Substitutions in a minibinder designed against a GlcG/HbpS family protein

The target was a GlcG/HbpS family heme-binding protein from Chelativorans, with the sequence: MSTATQPGYGASLSLADARRIADAASQTALAKSIPSVIAVVDAGGHLVLLERLDDTQFGSIRVAEAKARSAVAFKRPTKVFEESLAHTPRILALAEAMPVDGGFPLIVGGEIVGGIGAAGATPDEDAEVALSGVNALTSAAAGKD

The 63-residue minibinder started as: MKLDFFKKGSPAYKAFVELIKLAAKKADDPDLVEDAIEFIEENEDDYDIYLYVLIQVRRYLFQ

Co-folded model of the target and the binder:
């Protein structure tokens, strides 16, 4: 099977982009009263920005960052690993793979420029928060002024 | 109901417990097994607790 369908790694997103992406995610979390930590990592998986919304549990900080890094490291949403656990429990030994929804690669022009992760609530809520950041990237790429 | 690996007795839950046992042995911390399992079971609806423990277990195994 071909690996040509997976994006390559591109230049890392800027801090300004990370702020815009995280702001879109946090606005969704605030509007829906979802407790959240939001982490944005660069194309190498290194932290660029982390926000913990007020009263969100501190334990979610490392989880949010790990979800973002997992998405970049494996070029796929963390939900892929969540779904794999039913059939392949050994993925728990795969140190960078986070097996719960809420982490997404950030892709511009077919290349991975970073990742976003959210934690603090249910997996579906975490995914909704993080996906709002992903969508903010897509909206900017569509050329809105 | 969505994530069977939080269900006690599932194959994923059993694999997770085995990882905790391995980490406890490597860390020479026999209380780690009981403490981690109790923490997870008291908070089974909080997937971040499960993931936090997983992160810590992996740290002990791969440090």

All structures and outcomes described here were predicted by computation, and none rests on a binding measurement.

In round 1, L54Y was predicted to be highly damaging relative to the starting design. Leu54, in the binder's third helix, had rested against target Leu92 and Pro99, whereas the tyrosine variant had no reliable binding pose. A bulky ring with a polar hydroxyl probably fitted this nonpolar spot poorly.

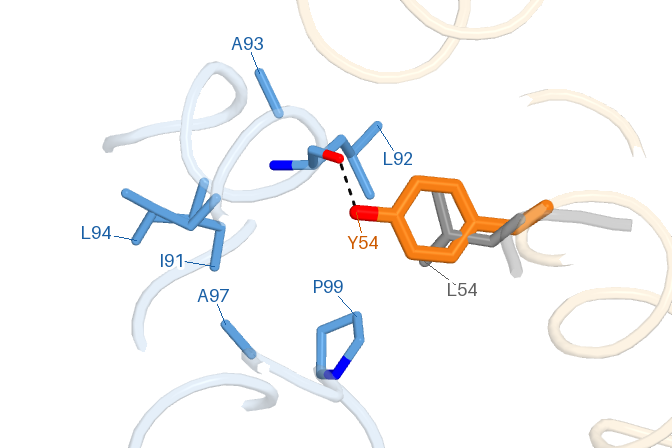
L54Y beside target Leu92 and Pro99, with the old side chain gray, the new one orange and target residues blue. In every panel, a dashed line is a polar contact in that particular model; the text follows the consensus of the predictions, so the two can differ.

Round 2 tested F5W/A12L/L54M on the starting design, with a very harmful predicted result. No convincing pose remained. In the binder, Phe5 had lain against target Leu85, Ala12 had grazed target Leu85, Pro89 and Leu92, and Leu54 was again replaced. Crowding of this hydrophobic patch was plausible, but no single substitution could be blamed.

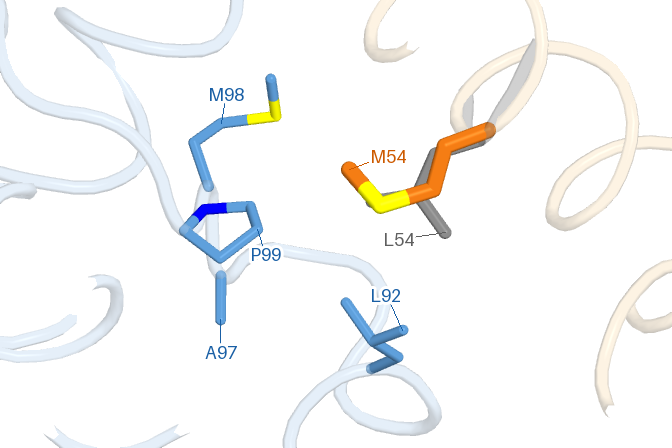
L54M near target Leu92, Met98 and Pro99.

R58V, in round 3, was predicted to be severely damaging and left the binding mode undefined. The binder's Arg58 had reached from the third helix to hydrogen-bond with the backbone of target Ile91, Leu92, Leu94, Ala95 and Ala97. Valine is short and has no side-chain donors, so it presumably removed an anchor.

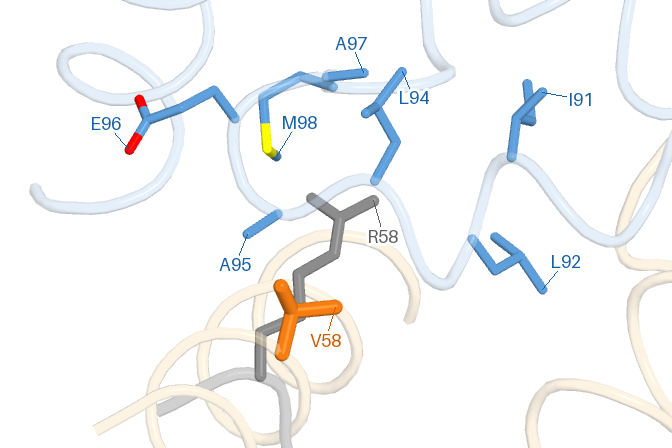
R58V laid onto the earlier pose, with target Ile91, Leu92 and Leu94 to Met98.

The prediction for A15D/D46Y/Y50D in round 4 was also very harmful, with no dependable pose. Ala15, in the binder's first helix, had brushed target Pro89 and Leu92, and its loop residue Asp46 had hydrogen-bonded to target Gln57. Binder Tyr50 had no lasting contact, although a charge there might have disturbed the fold. These effects could not be separated.

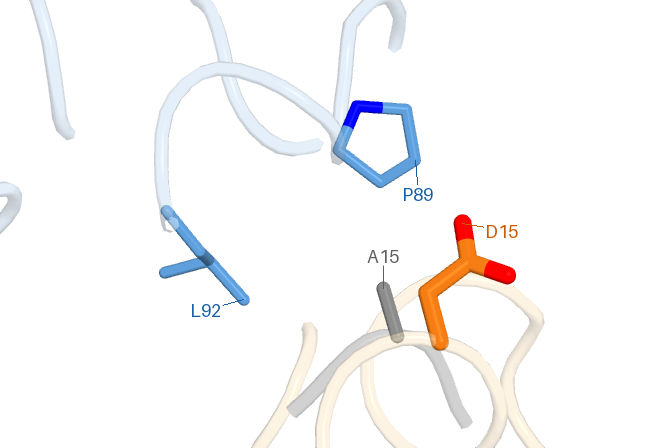
A15D laid onto the earlier pose, near target Pro89 and Leu92.

Round 5 introduced F6M, which was predicted to be advantageous and became the current lead. Neither side chain at this loop position engaged the target steadily, suggesting an indirect effect. Binder Asp4 gained a hydrogen bond to the backbone of target Ala86, while binder Leu19 and Tyr47 gained contact with target Ala93 and Thr122, respectively. The salt bridge from binder Lys2 to target Asp124 was lost.

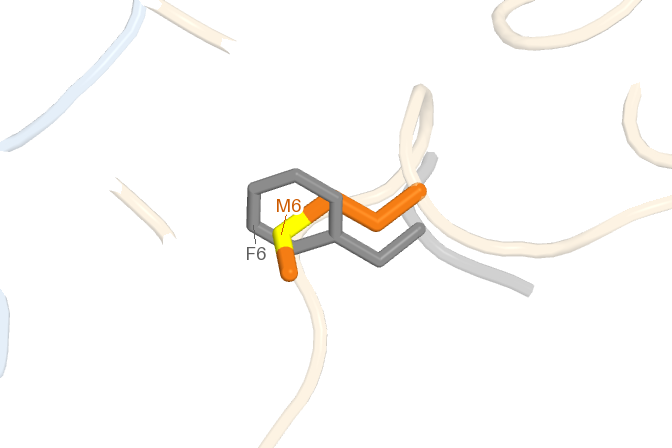
F6M, with no target residue close enough to be drawn.

M1S/V17I/Y60V, added in round 6, was predicted to be helpful and was carried forward with F6M. None of these binder positions held a persistent target contact before or afterwards, so the contacts did not explain the gain.

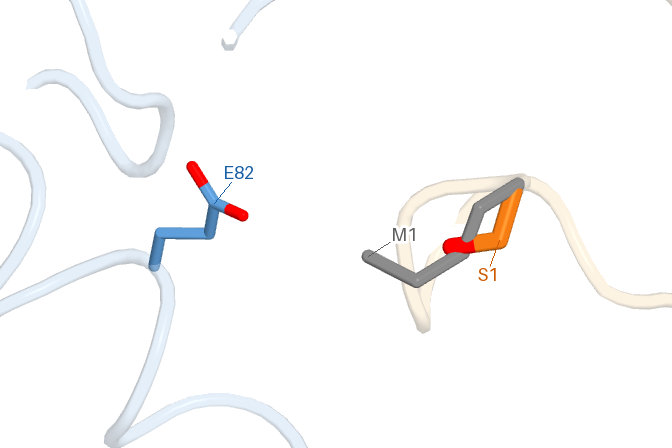
M1S near target Glu82.

In round 7, P11A/F16Y/L19D in the first helix was predicted to be very damaging against the current lead. Binder positions 11 and 16 remained marginal to the interface. Binder Leu19, however, gave up its packing on target Leu92 and Ala93, and the aspartate formed a salt bridge with target Arg90. That ion pair may have been poor compensation for buried hydrophobic surface, although L19D was not tested alone.

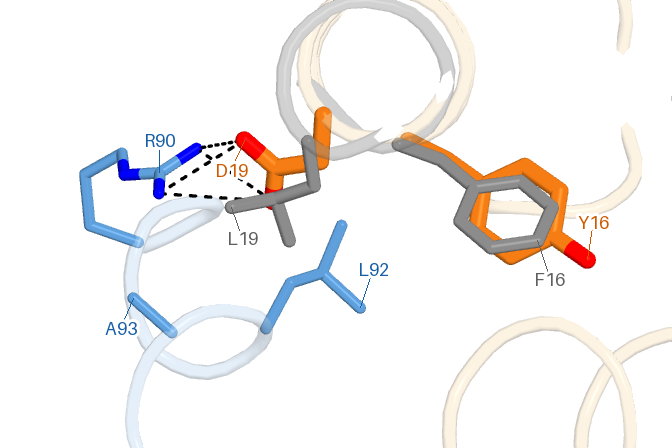
L19D and F16Y near target Arg90, Leu92 and Ala93.

Round 8 gave a strongly harmful prediction for D4W/P11Y. Binder Trp4 still lay against target Leu85 and Ala86 but lacked the aspartate's backbone hydrogen bond, and binder Tyr11 only skimmed target Pro89. The binder's Phe5 left target Leu92 while its Leu3 reached target Pro123, hinting that the added bulk had shifted the N-terminal loop.

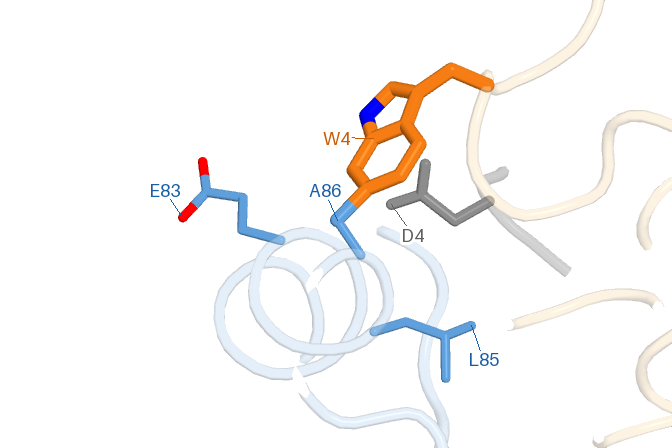
D4W with the old binder laid onto the new pose, near target Glu83, Leu85 and Ala86.

L3E/I55V/F62Q was predicted to be highly damaging in round 9. Binder Leu3 had packed against target Glu82 and Val100, but glutamate made no stable contact, perhaps repelled by the former. Binder Val55 retained target Met98 but lost target Arg62 and Val63, and binder Gln62 only grazed target Ala95 where phenylalanine had covered it and Ala93. Binder Arg58 also lost its hydrogen bond to that Ala95. The combined loss of nonpolar contact probably mattered.

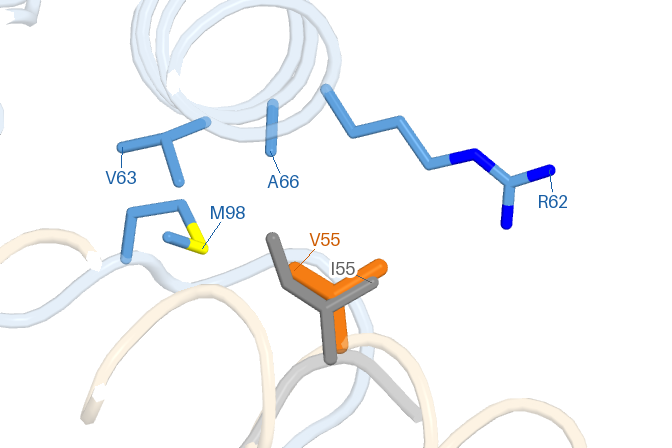
I55V among target Arg62, Val63, Ala66 and Met98.

For F5L/Q56L/R58G in round 10, the predicted effect was severely harmful, and no credible pose emerged. Binder Phe5 had contacted target Leu85 and Leu92, while binder Gln56 had only approached target Arg62. Given round 3, removing the hydrogen bonds of binder Arg58 could have sufficed, and glycine also tends to destabilize helices.

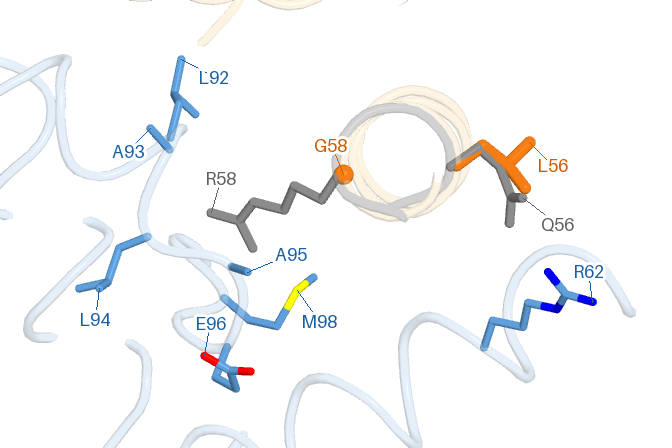
R58G and Q56L laid onto the earlier pose, with target Arg62 and Leu92 to Glu96.

Round 11 combined F5W/L51M, which was predicted to be harmful, though less so than the preceding variant. Binder Trp5 added target Val100 to its contacts with Leu85 and Leu92. Binder Met51, in the third helix, kept target Val63, Met98 and Val100 and added Pro99. The wider contacts did not account for the decline, and larger side chains may simply have fitted less comfortably.

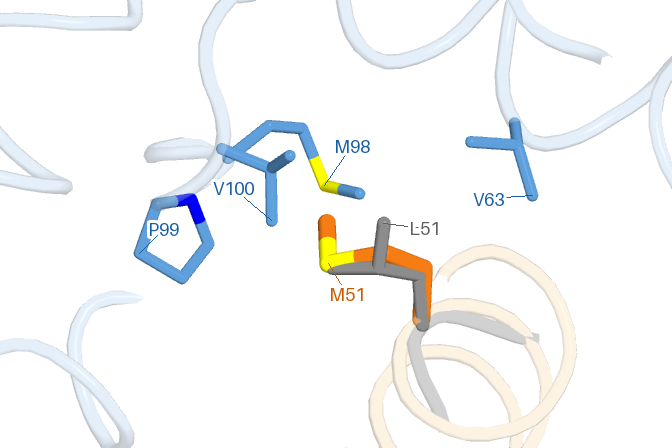
L51M against target Val63, Met98, Pro99 and Val100.

On its own, D4K was predicted to be very damaging in round 12. The lysine still touched target Ala86 but lost the hydrogen bond to its backbone and the packing on target Leu85. A long, flexible, positively charged side chain seemed ill suited to this small nonpolar surface.

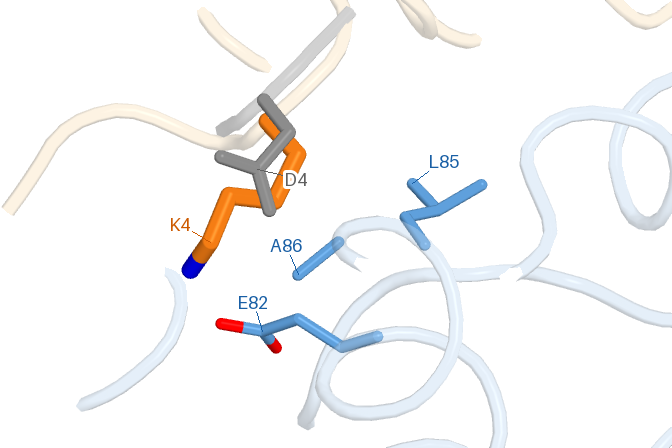
D4K near target Glu82, Leu85 and Ala86.

In round 13, L3Y/D48L/F62I drew a severely damaging prediction and yielded no trustworthy pose. Asp48, in the binder's third helix, had hydrogen-bonded to target Ser60 and the backbone of target Gly120, which leucine's side chain cannot do. The packing of binder Leu3 and Phe62 was altered too, so the polar loss was only one candidate cause.

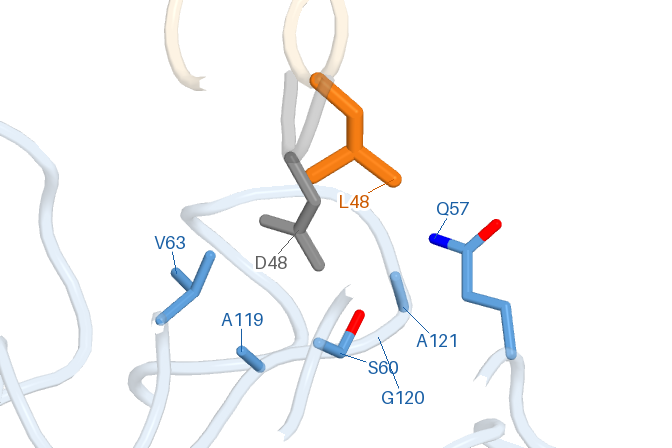
D48L near target Ser60, Val63 and Gly120.

L19I/D46N/L51V, in round 14, was predicted to be highly harmful. Binder Asn46 kept the hydrogen bond to target Gln57, and binder Val51 still met target Val63, Met98 and Val100. Binder Ile19 stayed on target Leu92 but exchanged Ala93 for Pro89. Such small changes explained little, although β-branched residues suit helices less well than leucine does.

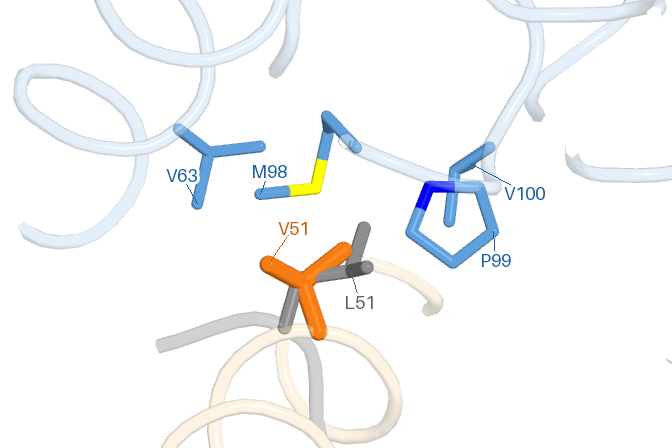
L51V against target Val63, Met98, Pro99 and Val100.

Round 15 tested D4K/F5V/R58H, predicted to be very damaging. Binder Lys4 made no lasting contact, and binder Val5 sat on target Leu85 and Ala86, away from Leu92. Binder His58 still touched target Ala95 but hydrogen-bonded only to the backbone of target Leu92, suggesting that it lacked arginine's reach. New hydrogen bonds from binder Ser1 to target Glu82 and Asp124 did not compensate, and D4K had already been harmful alone.

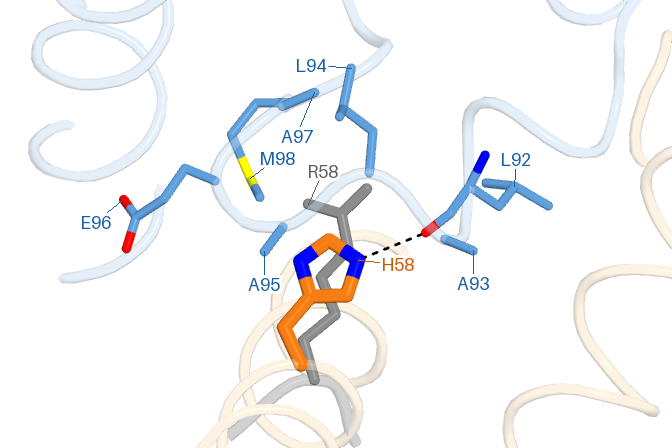
R58H beside target Leu92 to Met98.

A15E was predicted to be tolerated in round 16, and the current lead was retained. Where alanine had brushed target Pro89 and Leu92, glutamate packed against them, perhaps through its methylene groups with the charge left exposed. This binder position could therefore accommodate an acidic residue.

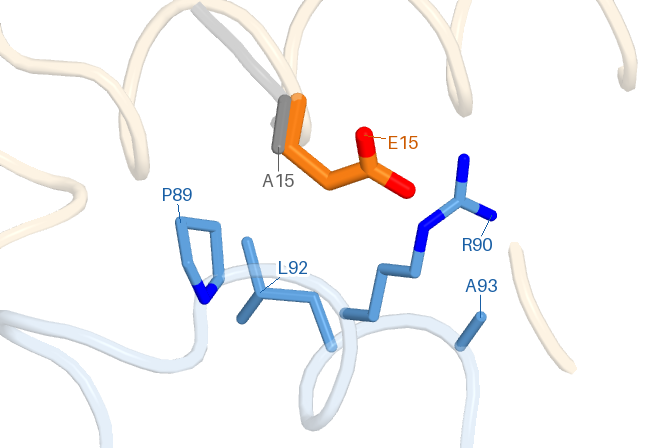
A15E near target Pro89, Arg90 and Leu92.

R59D, in round 17, was predicted to be harmless, with no real gain, and was not kept. Arg59, in the binder's third helix, had sat near the like charge of target Arg62, and aspartate made a salt bridge there instead. Water may have screened both interactions, leaving little difference between them.

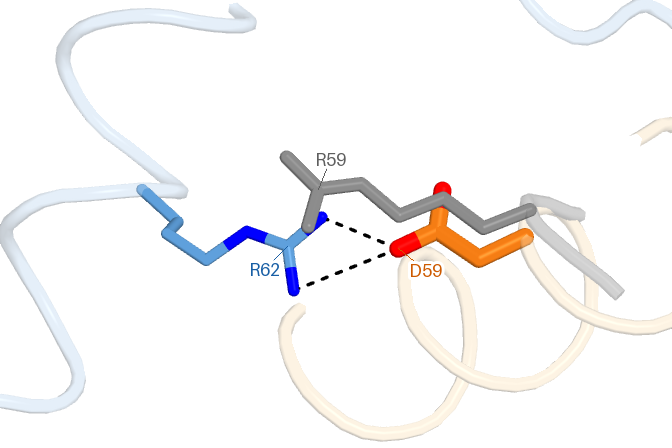
R59D beside target Arg62.

In round 18, D4V/D48N was predicted to be advantageous and became the current lead. Binder Val4 kept the packing on target Leu85 and Ala86 without aspartate's hydrogen bond, so that bond was apparently dispensable. Binder Asn48 retained the hydrogen bonds to target Ser60 and Gly120, added one to the backbone of target Ala121, and removed a negative charge near target Asp126. Binder Tyr47 gained a hydrogen bond to target Lys67, and binder Leu3 reached target Pro123, while binder Phe5 left target Leu92. Relief of charge repulsion was a plausible reason for the gain, but neither substitution was isolated.

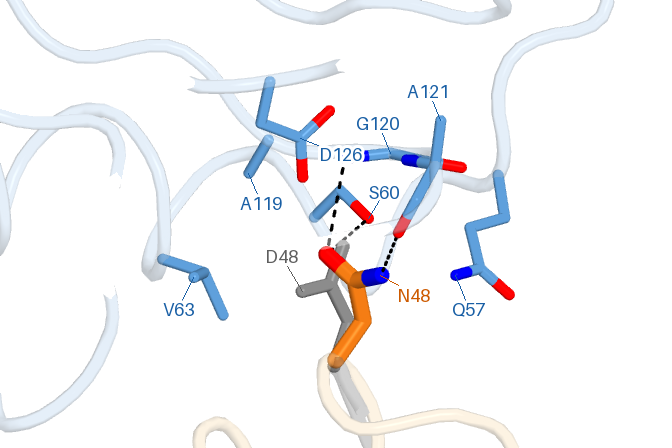
D48N near target Ser60, Gly120, Ala121 and Asp126.

The best design overall carried M1S/D4V/F6M/V17I/D48N/Y60V. It was predicted to be far better than the starting design, with a confidently modelled interface, and its sequence was: SKLVFMKKGSPAYKAFIELIKLAAKKADDPDLVEDAIEFIEENEDDYNIYLYVLIQVRRVLFQ

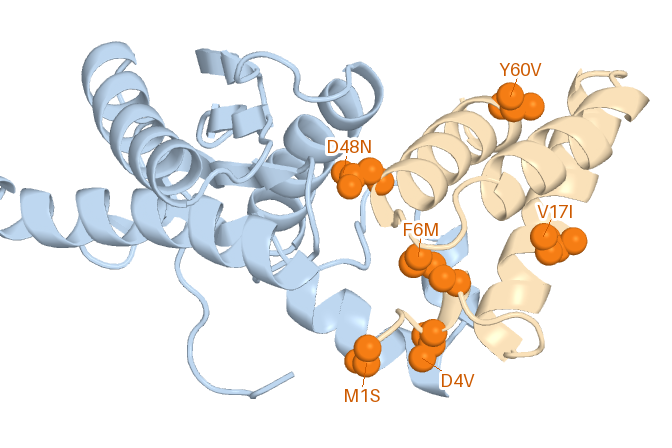
The final complex, with the target pale blue, the binder pale orange and the substituted side chains as orange spheres.

The predictions favored an interface carried by the binder's third helix. Arginine at position 58 bonded to the target backbone between Ile91 and Ala97, and every variant lacking it fared far worse. Binder Leu51, Leu54 and Ile55 supplied aliphatic packing across target Val63, Leu92, Met98, Pro99 and Val100, with binder Phe62 covering target Ala93 and Ala95. At the polar end, the favored design placed a neutral amide at position 48 by target Ser60, Gly120 and Ala121, flanked by hydrogen bonds from binder Asp46 to target Gln57 and from binder Tyr47 to target Lys67 and Asp126. Nonpolar residues at binder positions 3, 4, 5 and 19 extended the interface over target Leu85, Ala86, Leu92 and Pro123, while positions 15 and 59 accepted an acidic side chain.

The predictions disfavored tyrosine at binder position 54 and lysine at position 4. Less certainly, since these changes came in combinations, they argued against resizing the helix's hydrophobic residues, placing charges at positions 3 and 19, or making position 48 nonpolar. An added contact or salt bridge did not by itself mean a better predicted design.